The site on this target, an HTH GntR-type domain-containing protein from Deinococcus, poses a mixed chemical problem. A binder has to cover exposed nonpolar side chains, accommodate a positively charged arginine, and replace the water around any polar group it buries. Everything said here about binding is inferred from predicted structures, with neither structures nor outcomes measured.

Target sequence: MLHLRVDPHSGIPIYLQILTTIKDAIEHGVLRQGDTLPTVRQLATEHRIAPNTVMKAYSELQREGLIESRPGVGTVIIAPSTTTRDLRVNSAIEHFRDAALRLRGLGVPRTTLQEVLSETYGTEEP

Starting minibinder, 66 residues: GREELLAKLRRSEDFRSYYQLFLVNYAAEHGMPAVTVDDVLRDPEKASELIDAYLREFPEAIYIIP

Predicted structure:
Amino acid sequence: MLHLRVDPHSGIPIYLQILTTIKDAIEHGVLRQGDTLPTVRQLATEHRIAPNTVMKAYSELQREGLIESRPGVGTVIIAPSTTTRDLRVNSAIEHFRDAALRLRGLGVPRTTLQEVLSETYGTEEP
Amino acid sequence: GREELLAKLRRSEDFRSYYQLFLVNYAAEHGMPAVTVDDVLRDPEKASELIDAYLREFPEAIYIIP
């Protein structure tokens, strides 16, 4: 089930909060291609939101190509997009870069970092 | 109204997508058989309850979606 927390006092329109939550879930792999979203009324009732607000968020996701309405199935995630996957890969690379810079600052030699990376991928390539 | 909705379904791909989203969610919520936009356009009289339910809940969408 989608874990949505709505703050009507945040100053952010509720439909944007829904939209951002779903996009973040797709980005972080919580929602995957083929997963179904709750129905509009189901989500609206659960969080005490107007159905039109949920419809607005879902329609925007559909217009962006992140979900699809499939008769007999429901509202389905069509991620990963290349853009979503690229963001996850780029974020992971940034975290790796930050860790490497910290180790360099501590005086860890390049050869040690190369050994760690090699261990991660096995002994396949020097 | 009805005629406006049907005319928009025929001319606007964006509105077709919006209405299909409604149909899929309405059917799932009410335990109804799947209905497509093409089914509605093929026999609007048979789909009258779905058309009326949409107009009751989302009356402004016809004018907002290009």

The binder starts with its second helix across the site. Its Tyr18 and Leu21 lie against target Met55 and Ser59, its Val24 meets the target's strands and loop around Pro71, and its Asn25 hydrogen-bonds to target Val40 and Thr75. Binder Glu29 and Glu57 pair with target Arg41. All mutations are in the binder, and each variant is made from, and compared with, the best design so far.

## Variant 1

The pair p.Glu29Arg/p.Ala34Ser is computed to be strongly unfavorable. Glu29, in helix 2, forms a salt bridge with target Arg41, and loop residue Ala34 rests on target Pro71; the variant has no reliable binding mode. Repulsion between arginines is a plausible cause, though the serine may contribute.

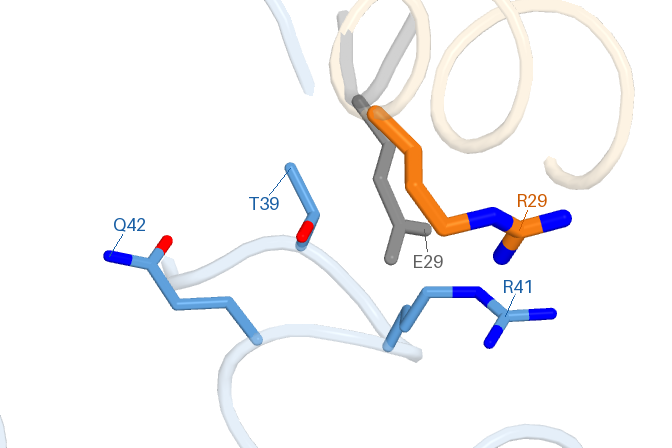
p.Glu29Arg near target Thr39, Arg41 and Gln42, with the variant laid onto the earlier pose (old side chain gray, new orange, target blue). Dashes in these pictures mark polar contacts in a single prediction; the text goes by what most predictions agree on, which may be fewer bonds.

## Variant 2

With p.Tyr19Phe/p.Ala53Glu, the design is expected to be a stronger binder, and both mutations are kept. Position 19 in helix 2 makes no lasting target contact either way. In helix 4, Glu53 just reaches target Arg41, which alanine does not. Charge attraction may help, but neither mutation is tested alone.

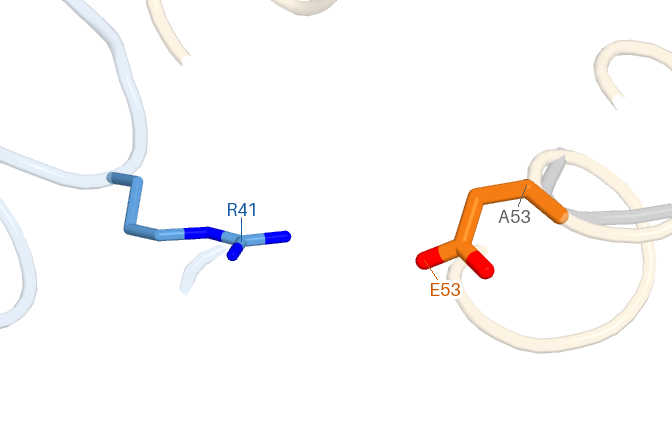
p.Ala53Glu beside target Arg41.

## Variant 3

The calculation heavily disfavors p.Tyr18Phe/p.Ala34Glu. The parent's Tyr18 lies on target Met55 and Ser59, and its Ala34 on Pro71, but the variant cannot be placed with confidence. One mutation removes a hydroxyl and the other adds bulk and charge; this result cannot separate them.

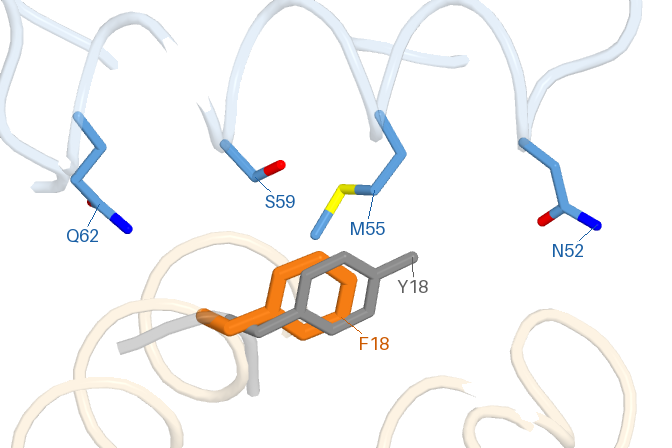
p.Tyr18Phe with target Asn52, Met55, Ser59 and Gln62.

## Variant 4

Alone, p.Ala34Glu scores far below the best design so far, again without a dependable pose. This loop mutation is therefore enough to do the damage. A carboxylate probably suits the nonpolar ring of target Pro71 less well than a small methyl group does.

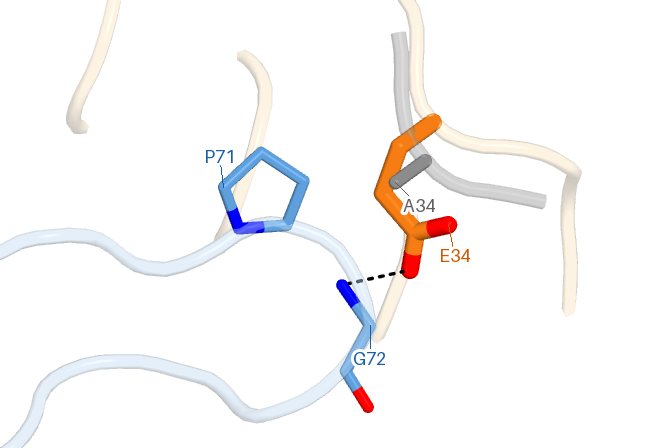
p.Ala34Glu next to target Pro71 and Gly72.

## Variant 5

Together, p.Ser17Asp/p.Tyr18Phe are expected to hurt. Asp17 preserves the backbone hydrogen bond to target Gln62, and Phe18 still covers Met55 and Ser59, while binder Phe58 loses touch with target Pro51. With the local contacts intact, it is unclear whether the added charge or the missing hydroxyl is responsible.

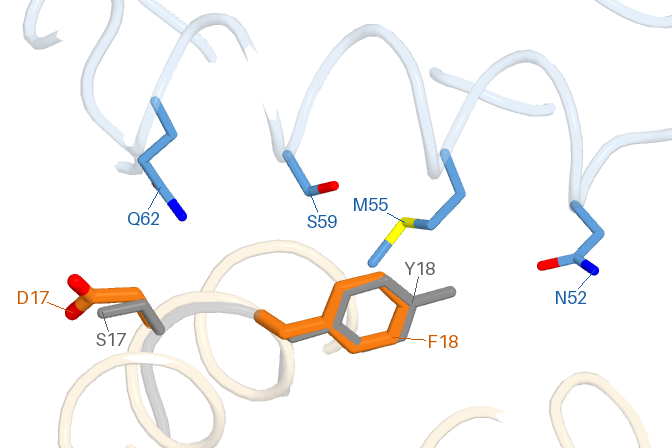
p.Ser17Asp/p.Tyr18Phe near target Asn52, Met55, Ser59 and Gln62.

## Variant 6

The single mutation p.Tyr54Phe is computed to be favorable and is carried forward. Neither ring at this helix 4 position holds a steady target contact, and binder Glu29 and Glu57 lose their salt bridges to target Arg41. The contacts do not explain the gain; removing the hydroxyl might improve packing within the binder.

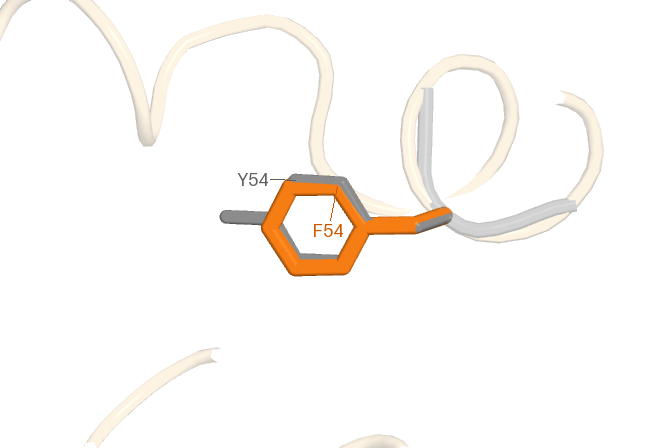
p.Tyr54Phe, with no target residue close enough to draw.

## Variant 7

On this new background, p.Ala34Glu is expected to give a much weaker binder. Here a pose does emerge: Glu34 retains alanine's contact with target Pro71, also touches Gly72 and hydrogen-bonds to its backbone, while binder Asn25 gains contact with target Thr39. The extra contacts may fail to repay the cost of stripping water from a carboxylate.

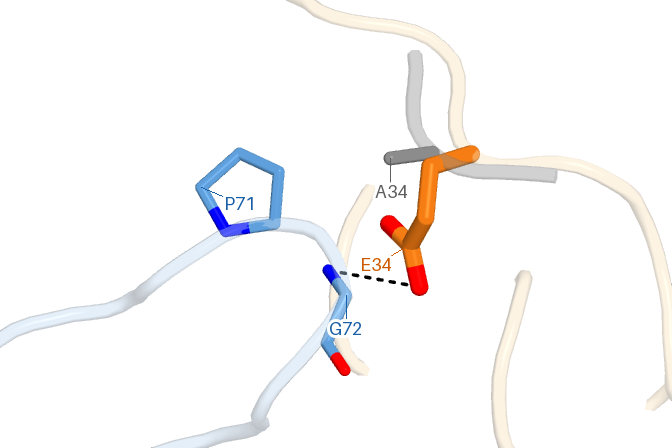
p.Ala34Glu alongside target Pro71 and Gly72.

## Variant 8

The calculation favors p.His30Phe/p.Pro66Gln, which becomes the best design so far. His30, in helix 2, grazes target Arg41, whereas Phe30 has no steady target contact, nor does either residue at the C terminus.

The interface shifts elsewhere. Binder Tyr26 now meets target Val40, and binder Pro33 forms a backbone-to-backbone hydrogen bond with target Gly72. Glu29 regains its salt bridge to Arg41, giving up its hydrogen bond to that residue's backbone and its contact with Thr39, and Ala34 leaves Pro71. The benefit seems indirect and cannot be assigned to either mutation.

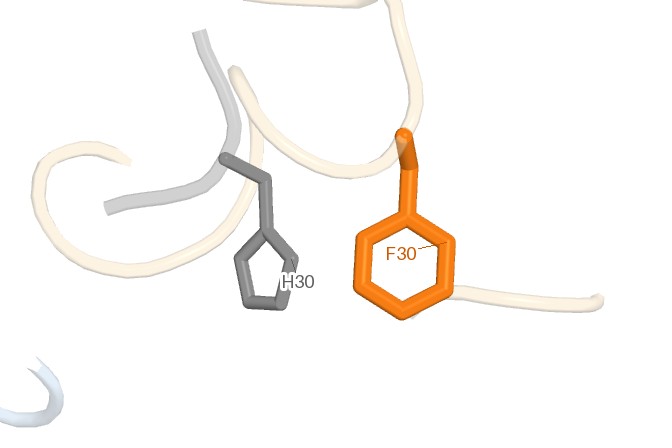
p.His30Phe, with the old binder laid onto the new pose and no target residue near enough to draw.

## Variant 9

A large drop is computed for p.Ser17Phe/p.Leu21Lys, which is strongly unfavorable. In the parent, Ser17 makes a backbone hydrogen bond to target Gln62, and Leu21 sits against Met55, Tyr58 and Ser59. No convincing complex is predicted for the variant. Burying lysine on this largely nonpolar patch is probably costly, and the bulky Phe17 could add to the problem.

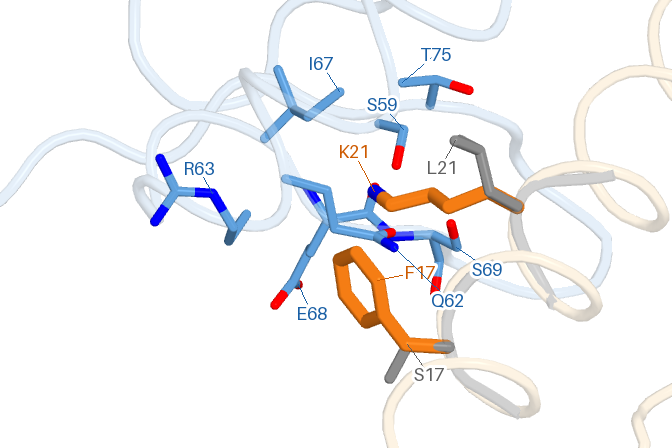
p.Ser17Phe/p.Leu21Lys laid onto the earlier pose, near target Ser59, Gln62, Arg63, Ile67 and Ser69.

## Variant 10

The combination p.Phe22Val/p.Val24Arg is expected to hurt badly. Within helix 2, Phe22 only brushes target Met55, while Val24 fits against Ser69, Arg70, Pro71 and Gly74. The variant's placement is uncertain. Arginine may be too long and too positive for that spot, though shrinking Phe22 could also disturb the binder's fold.

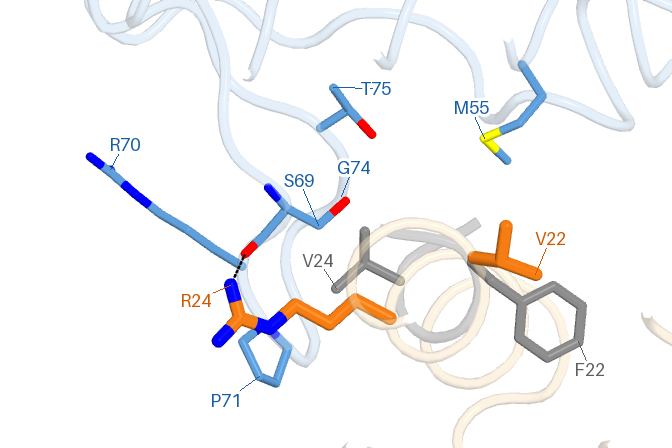
p.Phe22Val/p.Val24Arg with target Met55, Ser69, Arg70, Pro71 and Gly74.

## Variant 11

Introducing p.Leu21Asp/p.Asn25Val yields a design that scores far below its parent. The binder adopts a different pose, in which Asp21 touches target Met55 and Lys56, hydrogen-bonds to Ser59 and pairs with Arg63. Val25 takes over leucine's former patch of Met55, Tyr58 and Ser59, and Asn25's hydrogen bonds to the Val40 backbone and Thr75 are gone. The shift suggests that this patch prefers a hydrophobic partner.

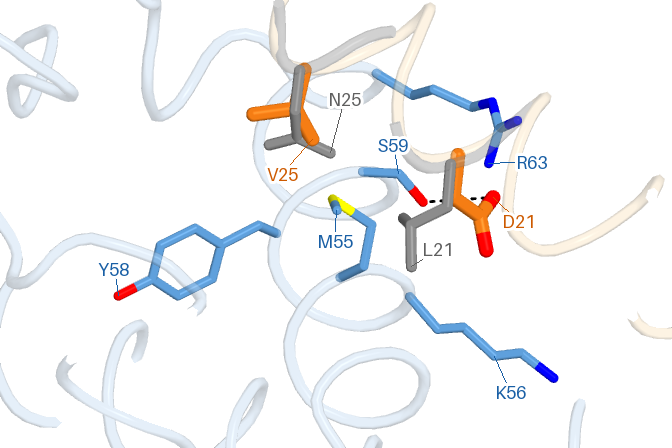
p.Leu21Asp/p.Asn25Val near target Met55, Lys56, Tyr58, Ser59 and Arg63, with the old binder laid onto the new pose.

## Variant 12

The mutation p.Tyr18Met is disfavored by the calculation. Tyrosine lies firmly against target Met55 and Ser59, but methionine only skims them and Gln62. Binder Phe22 moves onto Met55, apparently without making up the loss. A broad, rigid ring seems to cover this helix surface better than a flexible chain.

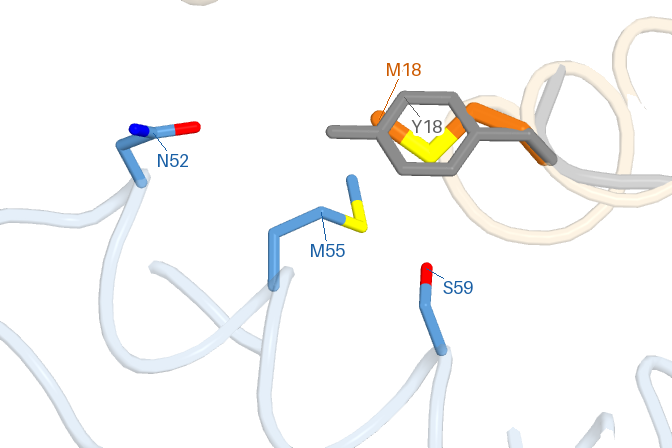
p.Tyr18Met beside target Asn52, Met55 and Ser59.

## Variant 13

A much weaker binder is expected from p.Leu21Gln/p.Asn25Gln. No trustworthy pose remains to show the new contacts. Gln21 puts a polar amide where leucine meets target Met55 and Tyr58, and Gln25 is a carbon longer than the asparagine that reaches Val40 and Thr75. Either mismatch could matter.

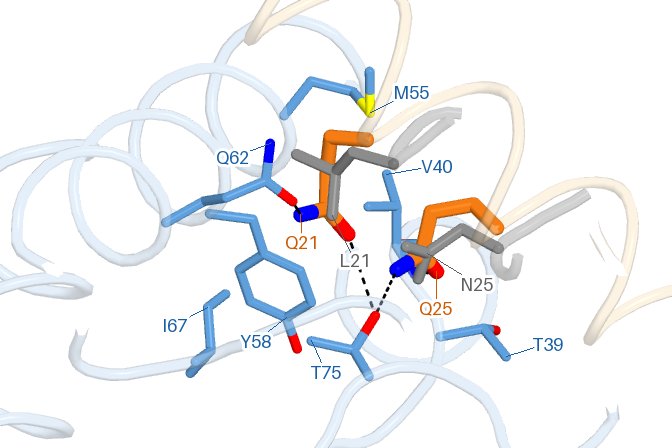
p.Leu21Gln/p.Asn25Gln among target Thr39, Val40, Met55, Tyr58 and Thr75.

## Variant 14

The pair p.Leu21Phe/p.Glu53Leu is strongly disfavored by the calculation, which finds no secure pose. By now Glu53 forms a salt bridge with target Arg41, which leucine cannot do. Phe21 remains hydrophobic but may be too large for leucine's place against target Met55, Tyr58 and Ser59. The effects are not separable.

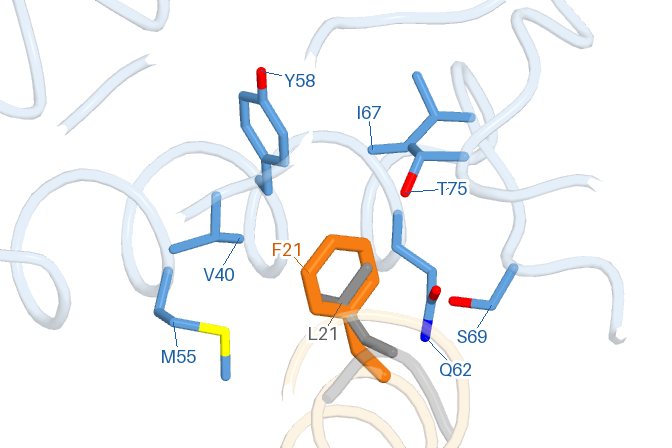
p.Leu21Phe with target Val40, Met55, Tyr58, Gln62 and Ile67.

## Variant 15

With p.Ser17Lys, the design scores about level with the best so far, and serine stays. The hydrogen bond to target Gln62 persists. Because it uses the backbone, it plausibly depends little on the side chain.

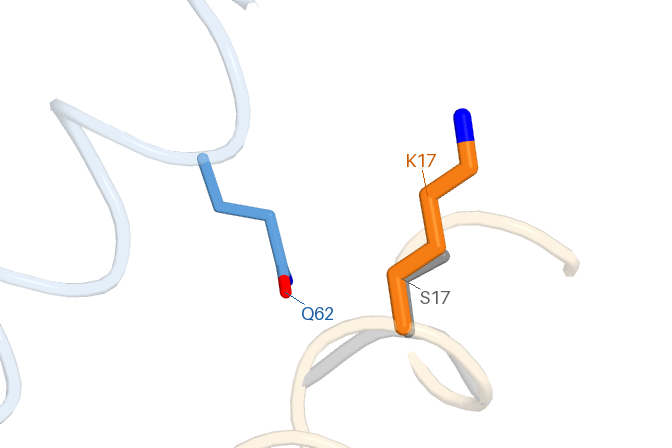
p.Ser17Lys next to target Gln62.

## Variant 16

The mutation p.Val35Ile is computed to be roughly neutral and is not kept. Both residues in this binder loop make only glancing contact with target Pro71, so the extra carbon appears to add little.

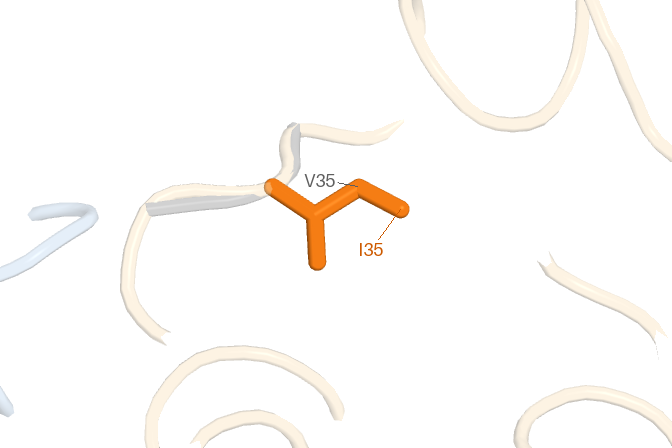
p.Val35Ile, with no target residue within drawing range.

## Variant 17

Combining p.Tyr26Trp/p.Phe58Tyr is expected to hurt considerably. Trp26, in helix 2, loses tyrosine's contact with target Val40, while loop residue Tyr58 keeps phenylalanine's contacts with target Asn52 and Met55 and adds Pro51. Binder Asn25, Ala34 and Glu57 gain contacts with target Thr39, Pro71 and Arg41 respectively, but the Pro33 backbone bond to Gly72 disappears. The lost contacts may matter more than the gained ones, though neither mutation is isolated.

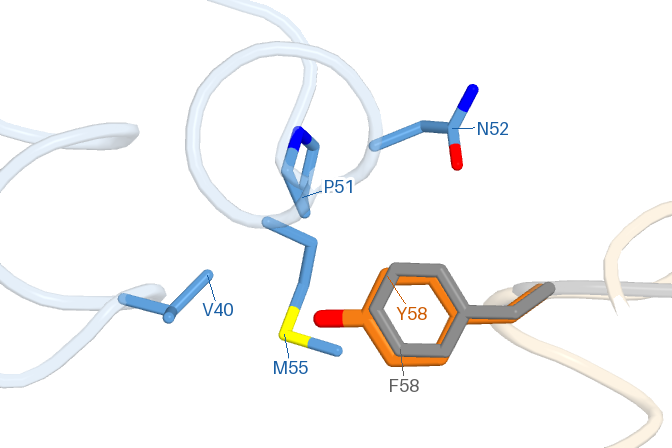
p.Phe58Tyr near target Val40, Pro51, Asn52 and Met55.

## Variant 18

The design carrying p.Gln20Lys/p.Glu53Asp scores far below the best so far. Lys20, in helix 2, touches target Ser69 as glutamine does, but Asp53 loses the salt bridge to target Arg41, perhaps because it is too short. Binder Ala34 returns to Pro71, while Tyr26, Pro33 and Thr36 lose their contacts with target Val40, Gly72 and Pro71. The lysine's added charge may also contribute.

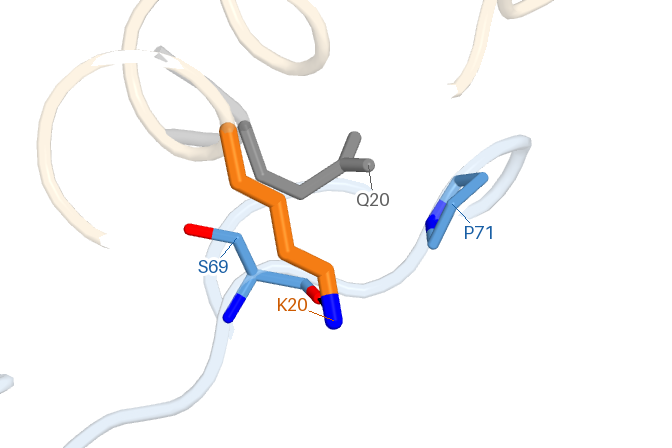
p.Gln20Lys beside target Ser69 and Pro71.

## The final design and what the target wants

The best design overall is variant 8, carrying p.Tyr19Phe/p.His30Phe/p.Ala53Glu/p.Tyr54Phe/p.Pro66Gln. It is expected to be a much stronger binder than the start, and its interface is predicted with confidence.

Final sequence: GREELLAKLRRSEDFRSYFQLFLVNYAAEFGMPAVTVDDVLRDPEKASELIDEFLREFPEAIYIIQ

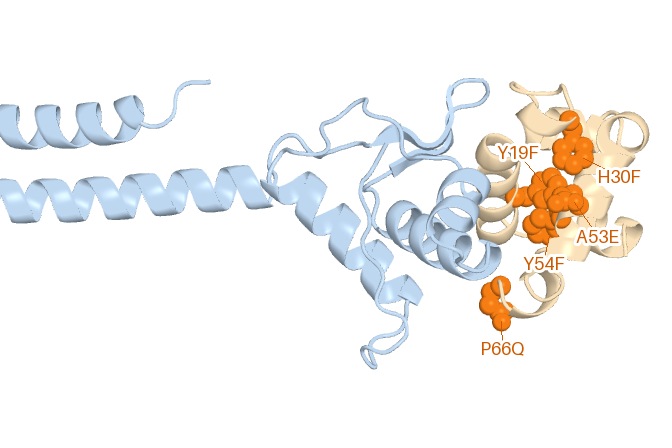
The final complex, with the target pale blue, the binder pale orange and side chains that differ from the start as orange spheres.

The predictions favor keeping the binding face of helix 2: tyrosine at 18 over target Met55 and Ser59, leucine at 21 against Met55 and Tyr58, compact valine at 24 near Pro71, and asparagine at 25 to hydrogen-bond with Val40 and Thr75. Around these, binder Gln20 meets target Ser69, Tyr26 meets Val40, Pro33 and Thr36 hold the Pro71–Gly72 loop, and Phe58 covers Asn52 and Met55. Glutamates at 29 and 53 suit target Arg41, although variant 6 improves while losing salt bridges there. Most of these preferences rest on paired mutations.

The clearest things to avoid are glutamate at binder position 34 and methionine at 18. Every pair that puts a charged, polar or bulkier residue at 21, or arginine at 24 or 29, is also disfavored. Lysine at 17 and isoleucine at 35 are tolerated without benefit. The computed gains come from positions that start with little or no target contact, which suggests preserving the central contacts and varying their surroundings.